Client: How does an antibody grip a helical surface where greasy and aromatic side chains lie among acidic ones? My target is a nucleotidyltransferase domain-containing protein from Thalassospira.

Target: MDEEFDLELSSEEIENFDWSNVDWDIPLRGIPSEIQTDSIRAWAESEINIKAVYIYGSRLFQTHREQSDLDIAVMLDVAHEYAYPDFLLSRKAWSAQLNKLTKHKVHLQLAHPAASPEVWSYLLRGAGLAYQK

Starting Fv: VH: EVQLQQSGPELVKPGASVKMSCKASGYTSTDYLIHWNKQSHGKSLEWIGYILFSTGPTGYNHKFKGKATLTVDKSSSTAYMDVRTLTSEDSAVYYCGRTYDNAIYYWGQGTTLTVSS VL: DVLMTQTPLSLPVSLGDQASISCRSSQTLLHRNGNNYVEWYLQKPGQSPKLLIYKASNRASGVPDRFSGSGSGTDFTLKISRVEAEDLGVYYCFQFVHFPGTFGGGTKLEIK

Here is the predicted structure of the unmutated complex.
Amino acid sequence: MDEEFDLELSSEEIENFDWSNVDWDIPLRGIPSEIQTDSIRAWAESEINIKAVYIYGSRLFQTHREQSDLDIAVMLDVAHEYAYPDFLLSRKAWSAQLNKLTKHKVHLQLAHPAASPEVWSYLLRGAGLAYQK
Amino acid sequence: EVQLQQSGPELVKPGASVKMSCKASGYTSTDYLIHWNKQSHGKSLEWIGYILFSTGPTGYNHKFKGKATLTVDKSSSTAYMDVRTLTSEDSAVYYCGRTYDNAIYYWGQGTTLTVSS
Amino acid sequence: DVLMTQTPLSLPVSLGDQASISCRSSQTLLHRNGNNYVEWYLQKPGQSPKLLIYKASNRASGVPDRFSGSGSGTDFTLKISRVEAEDLGVYYCFQFVHFPGTFGGGTKLEIK
């Protein structure tokens, strides 16, 4: 259990966040063919402010169980302090769309090093790039 | 049903700090925002900022940067606001509010802060 | 910051009248997802605000159908078809589709 990686950040910590020290080099790996990335890409292109879409977690690494969620993280092209609130405006609708497109139960998260640091740490362990603007 | 119970009224001297609380019941999801709002006597509501209850990201109205600090304690389902370096302009009723479907559906009863010498 | 201009500032009515309250924003509140994110709150004397309308036109749970919201982009309206005594108080519009969140200045609905 990664309790040390479940860090909560205040607004002051985000405002003072050292952006020069962020590891933006997400290790990329191939996406299993069972995951329909063409549909994800087309969906992401129709959404103006999606910058990238990552697949991660057990289905990427093929360590999943039959009923495991499909873990997807979206990176948004919006101001840092609004990234998570803006994501929440669309999260429910996007999850429903992605469930239909991928035929999995999608666990949709925000890819942001400050606003979602736990998710970011998982992406740094390896991710599949399904879309990049 | 979701309810927000705020801490009781505060009477404090200028220059002090105060930490007020907002306890949520019905806590089964952690993907909601807690908004904090200020209302000076006889005036409109003023948005202070938000905190994402699950992981603690915050965003502040620039008018309150350095004045207010928002935190959460997930184990007690409680959000906190610390207001520092108090002046008479900080005298107000402070509301916490929890979002549902992105609107502030649930409001606390308010905490009255009086800053007086 | 997005300016939310409410008119009128005070709206005296008789019970049973129709009331109409305007909120205009300095920037569009239409989100790219197709929804207009404007909320209307009623604050009765001595009480916390209560959500009436969200996403410009959706009534919150338990809000009577005499309340309706409309508008798009920068121009939004709250209507009360038949004002009742329990409707008296101050009405606020609010947006959080732009950062920071901003309230209108309020409209006091009061008896003539």
């Amino acid at each position: 259990m990664d309790e040390e990686f479940d860090l909560e950040l205040s607004s002051e910590e985000i405002e003072n966040f050292d952006w020069s020290n962020v590891d933006w080099d997400i290790p990329l790996r191939g996406i299993p063919s069972e995951i329909q990335t063409d549909s994800i890409r087309a969906w992401a292109e129709s959404e103006i402010n999606i910058k990238a879409v990552y697949i991660y977690g057990s289905r990427l690494f093929q360590t999943h169980r039959e009923q495991s969620d499909l873990d997807i993280a979206v990176m948004l092209d919006v101001a840092h302090e609004y990234a998570y609130p803006d994501f929440l405006l669309s999260r429910k609708a996007w999850s429903a769309q992605l469930n239909k497109l991928t035929k999995h139960k999608v666990h949709l998260q925000l890819a942001h090093p400050a606003a979602s640091p736990e998710v970011w740490s998982y992406l740094l362990r390896g991710a599949g790039l399904a879309y990049q603007k | 049903e979701v309810q927000l119970q705020q801490s009781g009224p505060e009477l404090v001297k200028p220059g002090a700090s105060v930490k007020m609380s907002c306890k949520a019941s019905g806590y089964t999801s952690t993907d909601y925002l807690i908004h904090w709002n200020k209302q000076s006597h006889g005036k409109s509501l003023e948005w202070i900022g938000y905190i994402l209850f699950s992981t603690g990201p915050t965003g502040y109205n620039h008018k309150f940067k350095g004045k207010a600090t928002l935190t959460v304690d997930k184990s007690s389902s409680t959000a906190y606001m610390d207001v520092r370096t108090l002046t008479s302009e900080d005298s107000a009723v402070y509301y916490c509010g929890r979002t549902y479907d992105n609107a502030i559906y649930y409001w606390g009863q308010g905490t009255t802060l009086t800053v007086s010498s | 910051d997005v300016l939310m201009t409410q008119t009128p500032l005070s709206l005296p009515v008789s019970l049973g009248d129709q009331a109409s309250i305007s909120c205009r924003s300095s920037q569009t509140l239409l989100h790219r997802n197709g929804n207009n994110y404007v909320e209307w709150y009623l604050q009765k004397p001595g009480q916390s605000p209560k959500l009436l309308i969200y996403k410009a036109s959706n009534r919150a749970s338990g809000v009577p159908d005499r309340f309706s919201g409309s508008g798009s982009g920068t121009d939004f309206t709250l209507k009360i078809s038949r004002v009742e005594a329990e409707d008296l108080g101050v009405y606020y519009c609010f947006q959080f589709v732009h950062f920071p969140g901003t309230f209108g200045g309020g409209t006091k609905l009061e008896i003539k």

Consultant: It has to cover the nonpolar groups without stranding charges away from water. The structures and outcomes here are all computed, and none is measured. Numbering is sequential along each chain, and residues without VH or VL belong to the target.

Client: VH N102 rests against L89, and VL F99 against E81 and Y82. Does VH N102S + VL F99D give the target a stronger partner?

Consultant: No, a weaker one is predicted, with no reliable placement of the antibody. Trading an aromatic ring for a carboxylate beside E81 may be costly, though the serine could contribute.

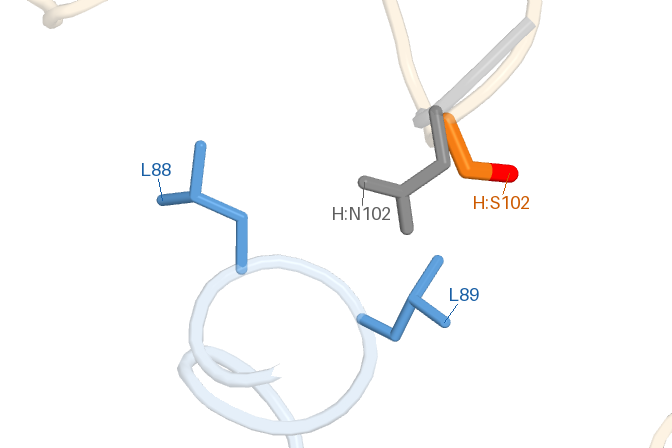
VH N102S overlaid on the parent pose near L88 and L89, with the old side chain gray, the new one orange and target residues blue. The close-ups each come from a single predicted structure, whose polar contacts are dashed; some don't hold up in repeat predictions, and the text doesn't count them.

Client: VH D31 forms a salt bridge with R91, and VL Y37 lies against L89. Does VH D31R + VL Y37Q enhance binding?

Consultant: No, it reduces predicted binding, and the docking is uncertain. Arginine would face another positive charge, while glutamine would probably cover L89 less well than a ring.

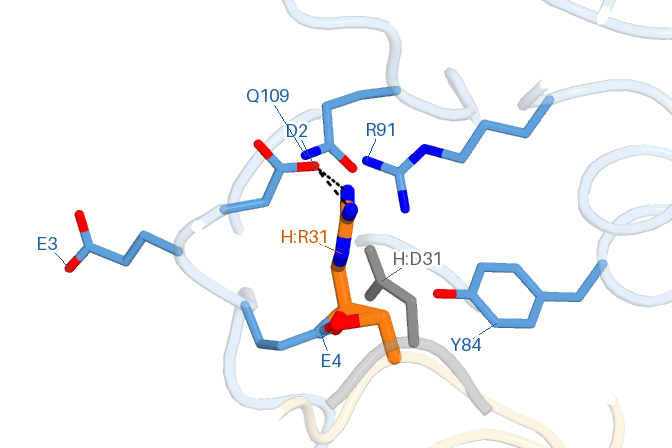
VH D31R with Y84, R91 and Q109.

Client: VH L52 contacts Y84. Would VH L52R + VH N102D, which also alters the L89 contact, bind better or worse than the parent sequence?

Consultant: Worse, in the model, with no trustworthy arrangement. Both substitutions bring charge to largely nonpolar neighbours, which may be unfavorable.

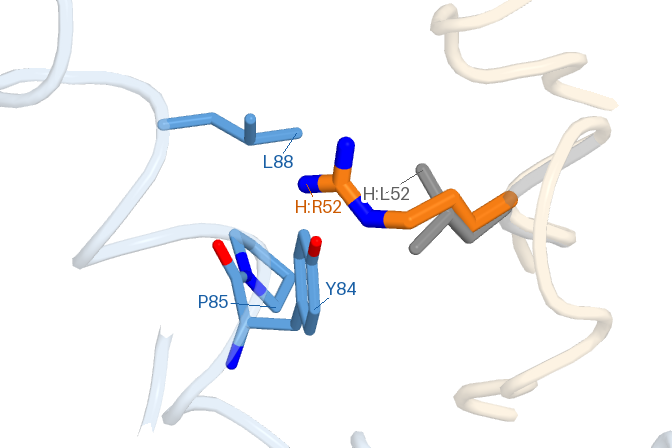
VH L52R overlaid on the parent pose near Y84, P85 and L88.

Client: VH T58 touches S10 and hydrogen-bonds to the S10 and S11 backbone, while VH G59 grazes S11. Would VH T58R + VH G59D raise or lower binding?

Consultant: Lower it, the model suggests, though it finds no dependable pose. Losing the threonine hydroxyl could matter, as could adding an acid to this acidic neighbourhood.

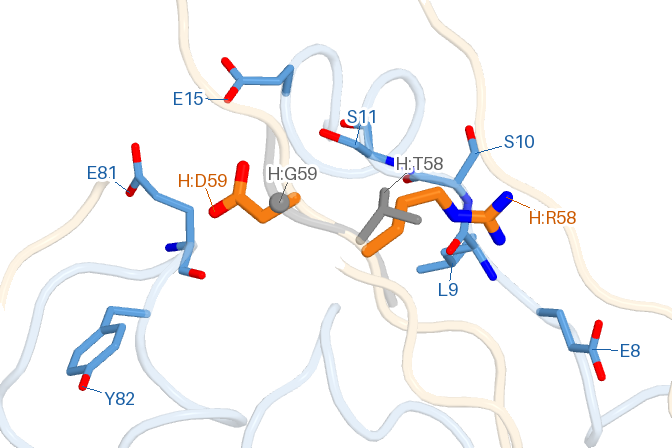
VH T58R + VH G59D overlaid on the parent pose near S10, S11, E15 and E81.

Client: Returning to the Y84 and L89 contacts, does VH L52S + VH N102E make a stronger partner?

Consultant: No, a roughly equivalent one is predicted, so the parent sequence stays. The serine touches and hydrogen-bonds to Y84, which VH L33 and VH P57 now also contact. The glutamate still meets L89, perhaps through its methylene groups, so charge is not simply forbidden there.

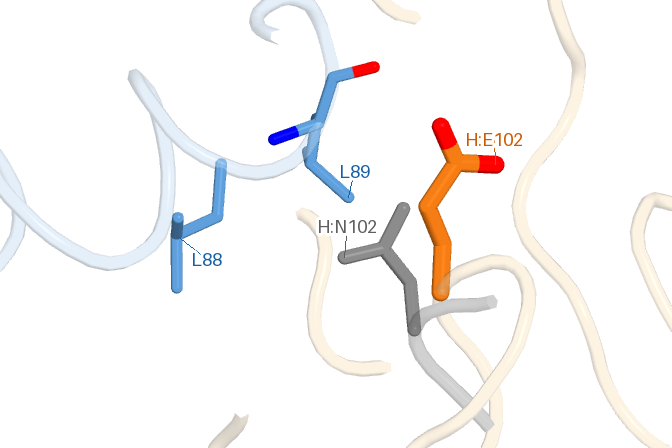
VH N102E with L88 and L89.

Client: VH D31 pairs with R91, while VL R32 touches N49 and pairs with D86. Does VH D31A + VL R32S enhance binding?

Consultant: Yes, predicted binding improves greatly, and this becomes the parent sequence. Both salt bridges go, and the alanine only brushes Y84 and R91. The antibody settles differently, with the serine against I48 and VL N33 hydrogen-bonding to S90. Removing the long arginine may let that loop seat better.

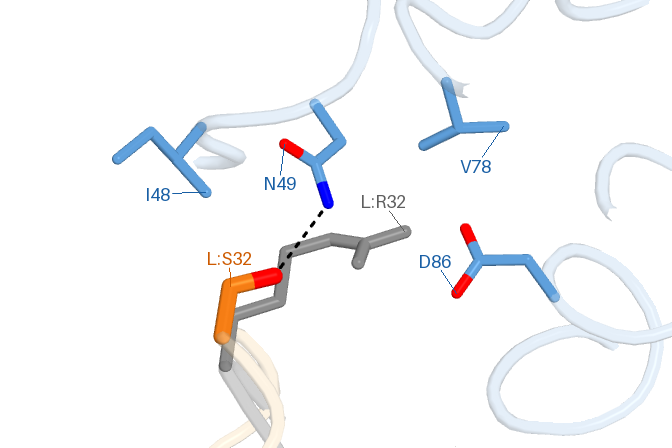
VL R32S with I48, N49 and D86.

Client: VH A31 now has just that faint contact, and VH L52 still meets Y84. Would VH A31D + VH L52I bind better or worse?

Consultant: Better, by prediction, and both are carried forward. The R91 salt bridge returns, the isoleucine reaches Y84 and A115, and VH L33 gains Y84 as the complex adjusts. Charge pairing and a better nonpolar fit could each help. It also hints, without proof, that the previous gain came from VL R32S.

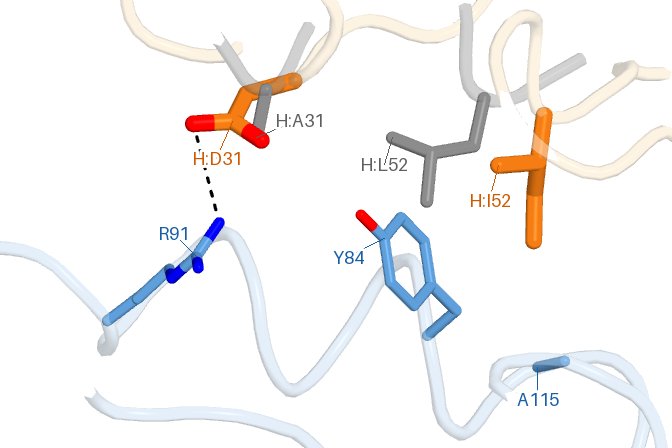
VH A31D + VH L52I with Y84, R91 and A115.

Client: VH T55 hydrogen-bonds to the A115 backbone, and VH N102 to the L88 backbone while touching L89. Would VH T55I + VH N102L raise or lower binding?

Consultant: Lower it sharply, the model says. The isoleucine moves to F5 and Y84, with a backbone bond to L9, and the leucine lies against L88 and L89. VH L33 loses Y84 and VH I52 loses A115. Neither new side chain can hydrogen-bond, and the added nonpolar contact apparently fails to compensate.

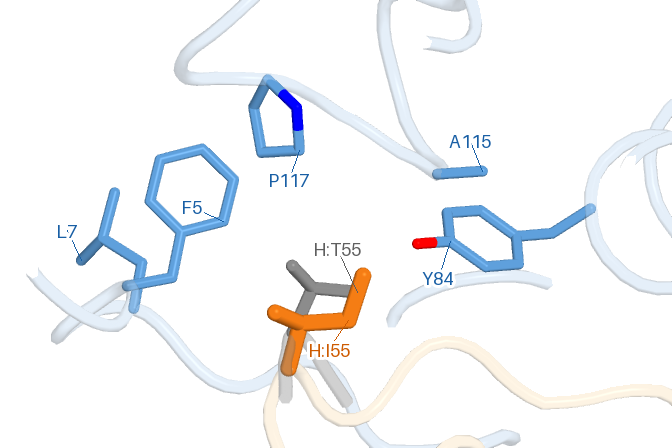
VH T55I with F5, Y84 and A115.

Client: The backbone of VL V97 hydrogen-bonds to Y82, and VL F99 lies against E81 and Y82. Does VL V97L + VL F99L give a stronger partner?

Consultant: No, a much weaker one is predicted, without a credible docking. Both residues stay hydrophobic, so shape may matter: leucine lacks the flat face of phenylalanine and the beta branch of valine.

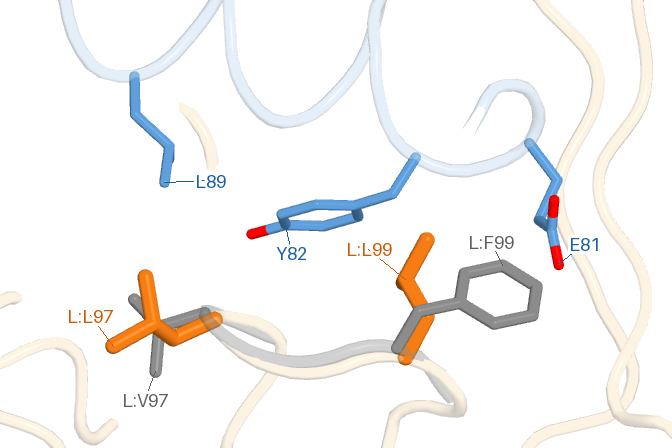
VL V97L + VL F99L overlaid on the parent pose near E81, Y82 and L89.

Client: VH D31 pairs with R91, and VH Y50 covers P85 and hydrogen-bonds to the E81 backbone. Does VH D31S + VH Y50F enhance binding?

Consultant: No, predicted binding falls steeply, and the placement is unreliable. An earlier design fared well without that salt bridge, so I suspect the missing tyrosine hydroxyl, although this trial cannot separate them.

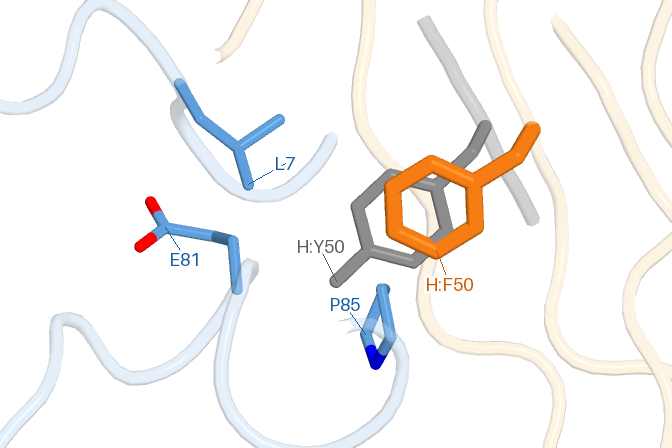
VH Y50F with E81 and P85.

Client: VH G56 only skims I14, and VH T58 now only skims E15. Would VH G56V + VH T58M bind better or worse?

Consultant: Better, according to the model, giving a new parent sequence. The valine meets L9, and the methionine reaches W19, A114 and A115. As the antibody repositions, VH T55 gains packing against A115 and VH T69 against S11, while VH P57 leaves A115 and VH D73 nears the like-charged E8. The extra nonpolar coverage plausibly outweighs those costs.

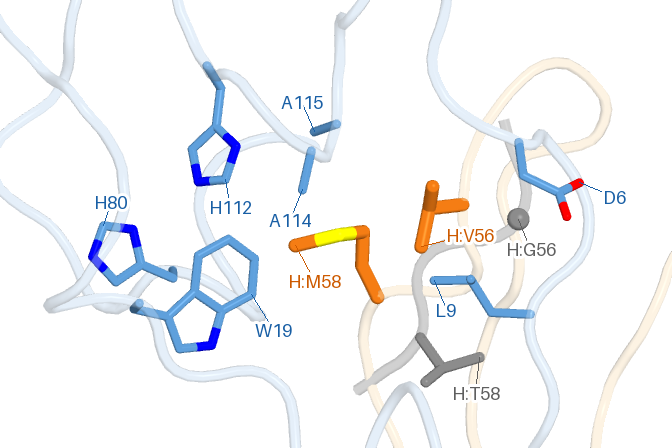
VH G56V + VH T58M with L9, W19, A114 and A115.

Client: VH P57 sits against I14, and VH M58 against W19, A114 and A115. Would VH P57Y + VH M58T raise or lower binding?

Consultant: Neither; predicted binding is about level, and the parent sequence stands. In an altered pose, the tyrosine covers H80, E81, A114 and A115, and the threonine hydrogen-bonds to N16. The VH T69 contact and the VH D73 repulsion disappear. The ring may simply replace what the methionine supplied.

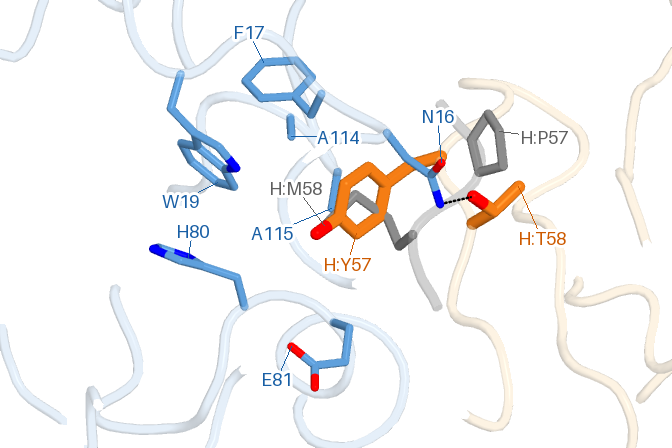
VH P57Y + VH M58T with N16, H80, E81, A114 and A115.

Client: VH V56 touches L9, and VH P57 touches I14. Does VH V56K + VH P57L make a stronger partner?

Consultant: No, a far weaker one in the model. The lysine hardly reaches E8, while the leucine contacts I14, Y84 and A115. VH M58 swings from W19 toward S11, and VH T55 loses its packing with A115 and P117. The loop seems to give up useful contacts without earning a salt bridge.

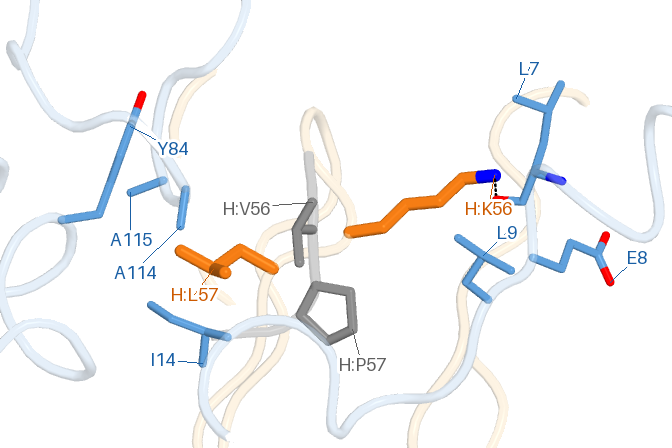
VH V56K + VH P57L with E8, L9, I14, Y84 and A115.

Client: VL F96 lies against Y82 and P85, with its backbone bonded to Y82, and VH M58 covers W19, A114 and A115. Does VH M58T + VL F96L enhance binding?

Consultant: No, it greatly reduces predicted binding, and no convincing complex emerges. Two separate patches probably lose coverage, this time with no added tyrosine to stand in for the methionine.

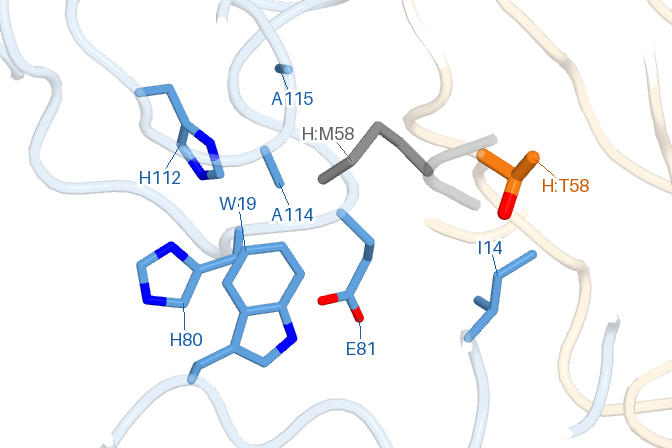
VH M58T overlaid on the parent pose near W19, A114 and A115.

Client: With VH V56 still on L9 and VH P57 on I14, would VH V56G + VH P57Y bind better or worse?

Consultant: Better, by prediction, and this becomes the parent sequence. The glycine only grazes I14, but the tyrosine fits against I14, H112, A114 and A115 and hydrogen-bonds to the H80 backbone. VH M58 leaves W19, A114 and A115 for I14, and in the new orientation VH Y60 bonds to E15 and VH K74 pairs with E8. The same tyrosine gave no net gain between valine and threonine, so its value probably depends on its neighbours.

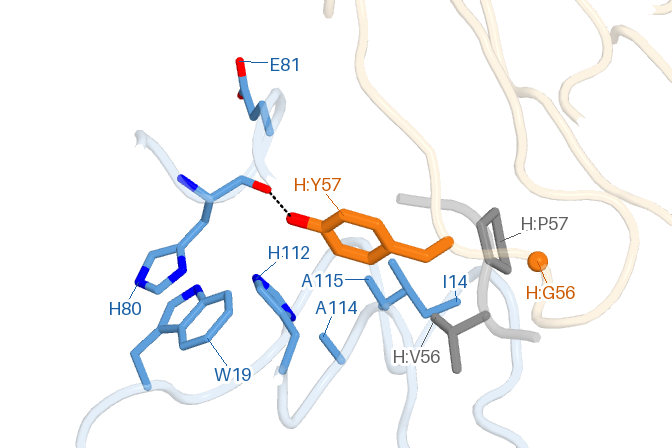
VH V56G + VH P57Y with I14, H80, H112, A114 and A115.

Client: VL S32 now lightly touches I48 and N49, while VL Y37 covers L89 and hydrogen-bonds to its backbone. Would VL S32F + VL Y37R raise or lower binding?

Consultant: Lower it markedly, the model indicates. The phenylalanine lies against I48 and N49, and the arginine keeps contact with L89 but lacks the hydrogen bond. That loss, or renewed bulk at VL position 32, could be responsible.

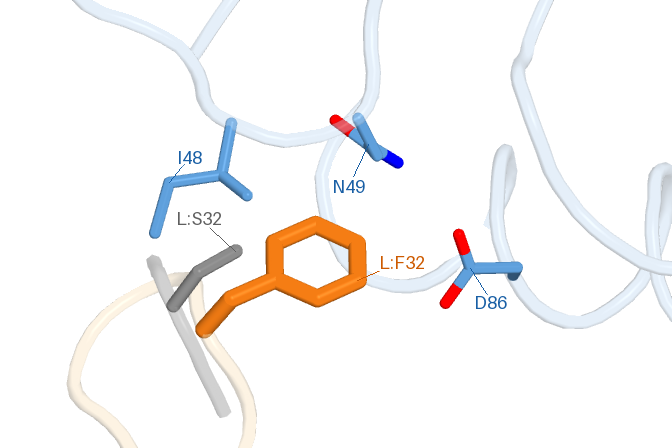
VL S32F with I48, N49 and D86.

Client: Which design comes out best overall?

Consultant: The one carrying VH L52I + VH P57Y + VH T58M + VL R32S. It is predicted to bind far better than the start, with a confidently modelled interface.

Final Fv: VH: EVQLQQSGPELVKPGASVKMSCKASGYTSTDYLIHWNKQSHGKSLEWIGYIIFSTGYMGYNHKFKGKATLTVDKSSSTAYMDVRTLTSEDSAVYYCGRTYDNAIYYWGQGTTLTVSS VL: DVLMTQTPLSLPVSLGDQASISCRSSQTLLHSNGNNYVEWYLQKPGQSPKLLIYKASNRASGVPDRFSGSGSGTDFTLKISRVEAEDLGVYYCFQFVHFPGTFGGGTKLEIK

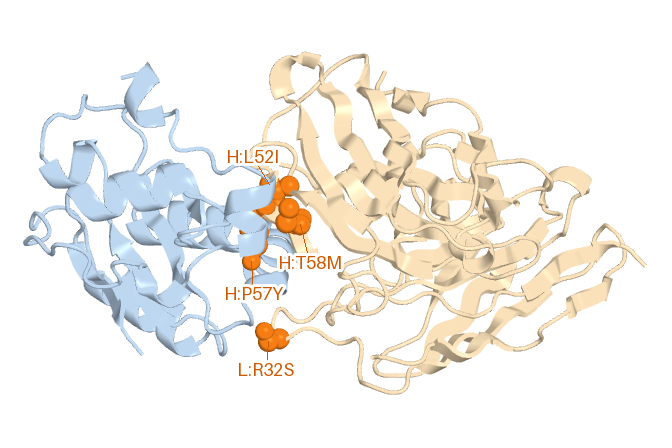
The final complex, with the target pale blue, the binder pale orange and side chains that differ from the start as orange spheres.

Client: So what does this target want from a binder?

Consultant: The predictions favor aromatic and aliphatic cover over the stretch from E81 to L89. VL F96 and VL F99 meet Y82, VH L33 meets P85 and L88, and VH I52 spans Y84 and A115. Nearby, they favor tyrosine at VH position 57 against I14 and H112, flanked by glycine and methionine.

They also favor side chains that hydrogen-bond to the target's backbone: VH Y50 to E81, VH T55 to A115, VH N102 to L88, and VL N33 and VL Y37 to L89. VL H31 bonds to D86, and the framework lysines VH K65 and VH K74 pair with E81 and E8.

Because substitutions came in pairs, individual preferences remain inferences. Still, the predictions favor a small residue at VL position 32, even at the price of a salt bridge. They argue against removing those backbone-binding polar groups, replacing the VL F96 or VL F99 rings, or setting a like charge beside E81 or R91.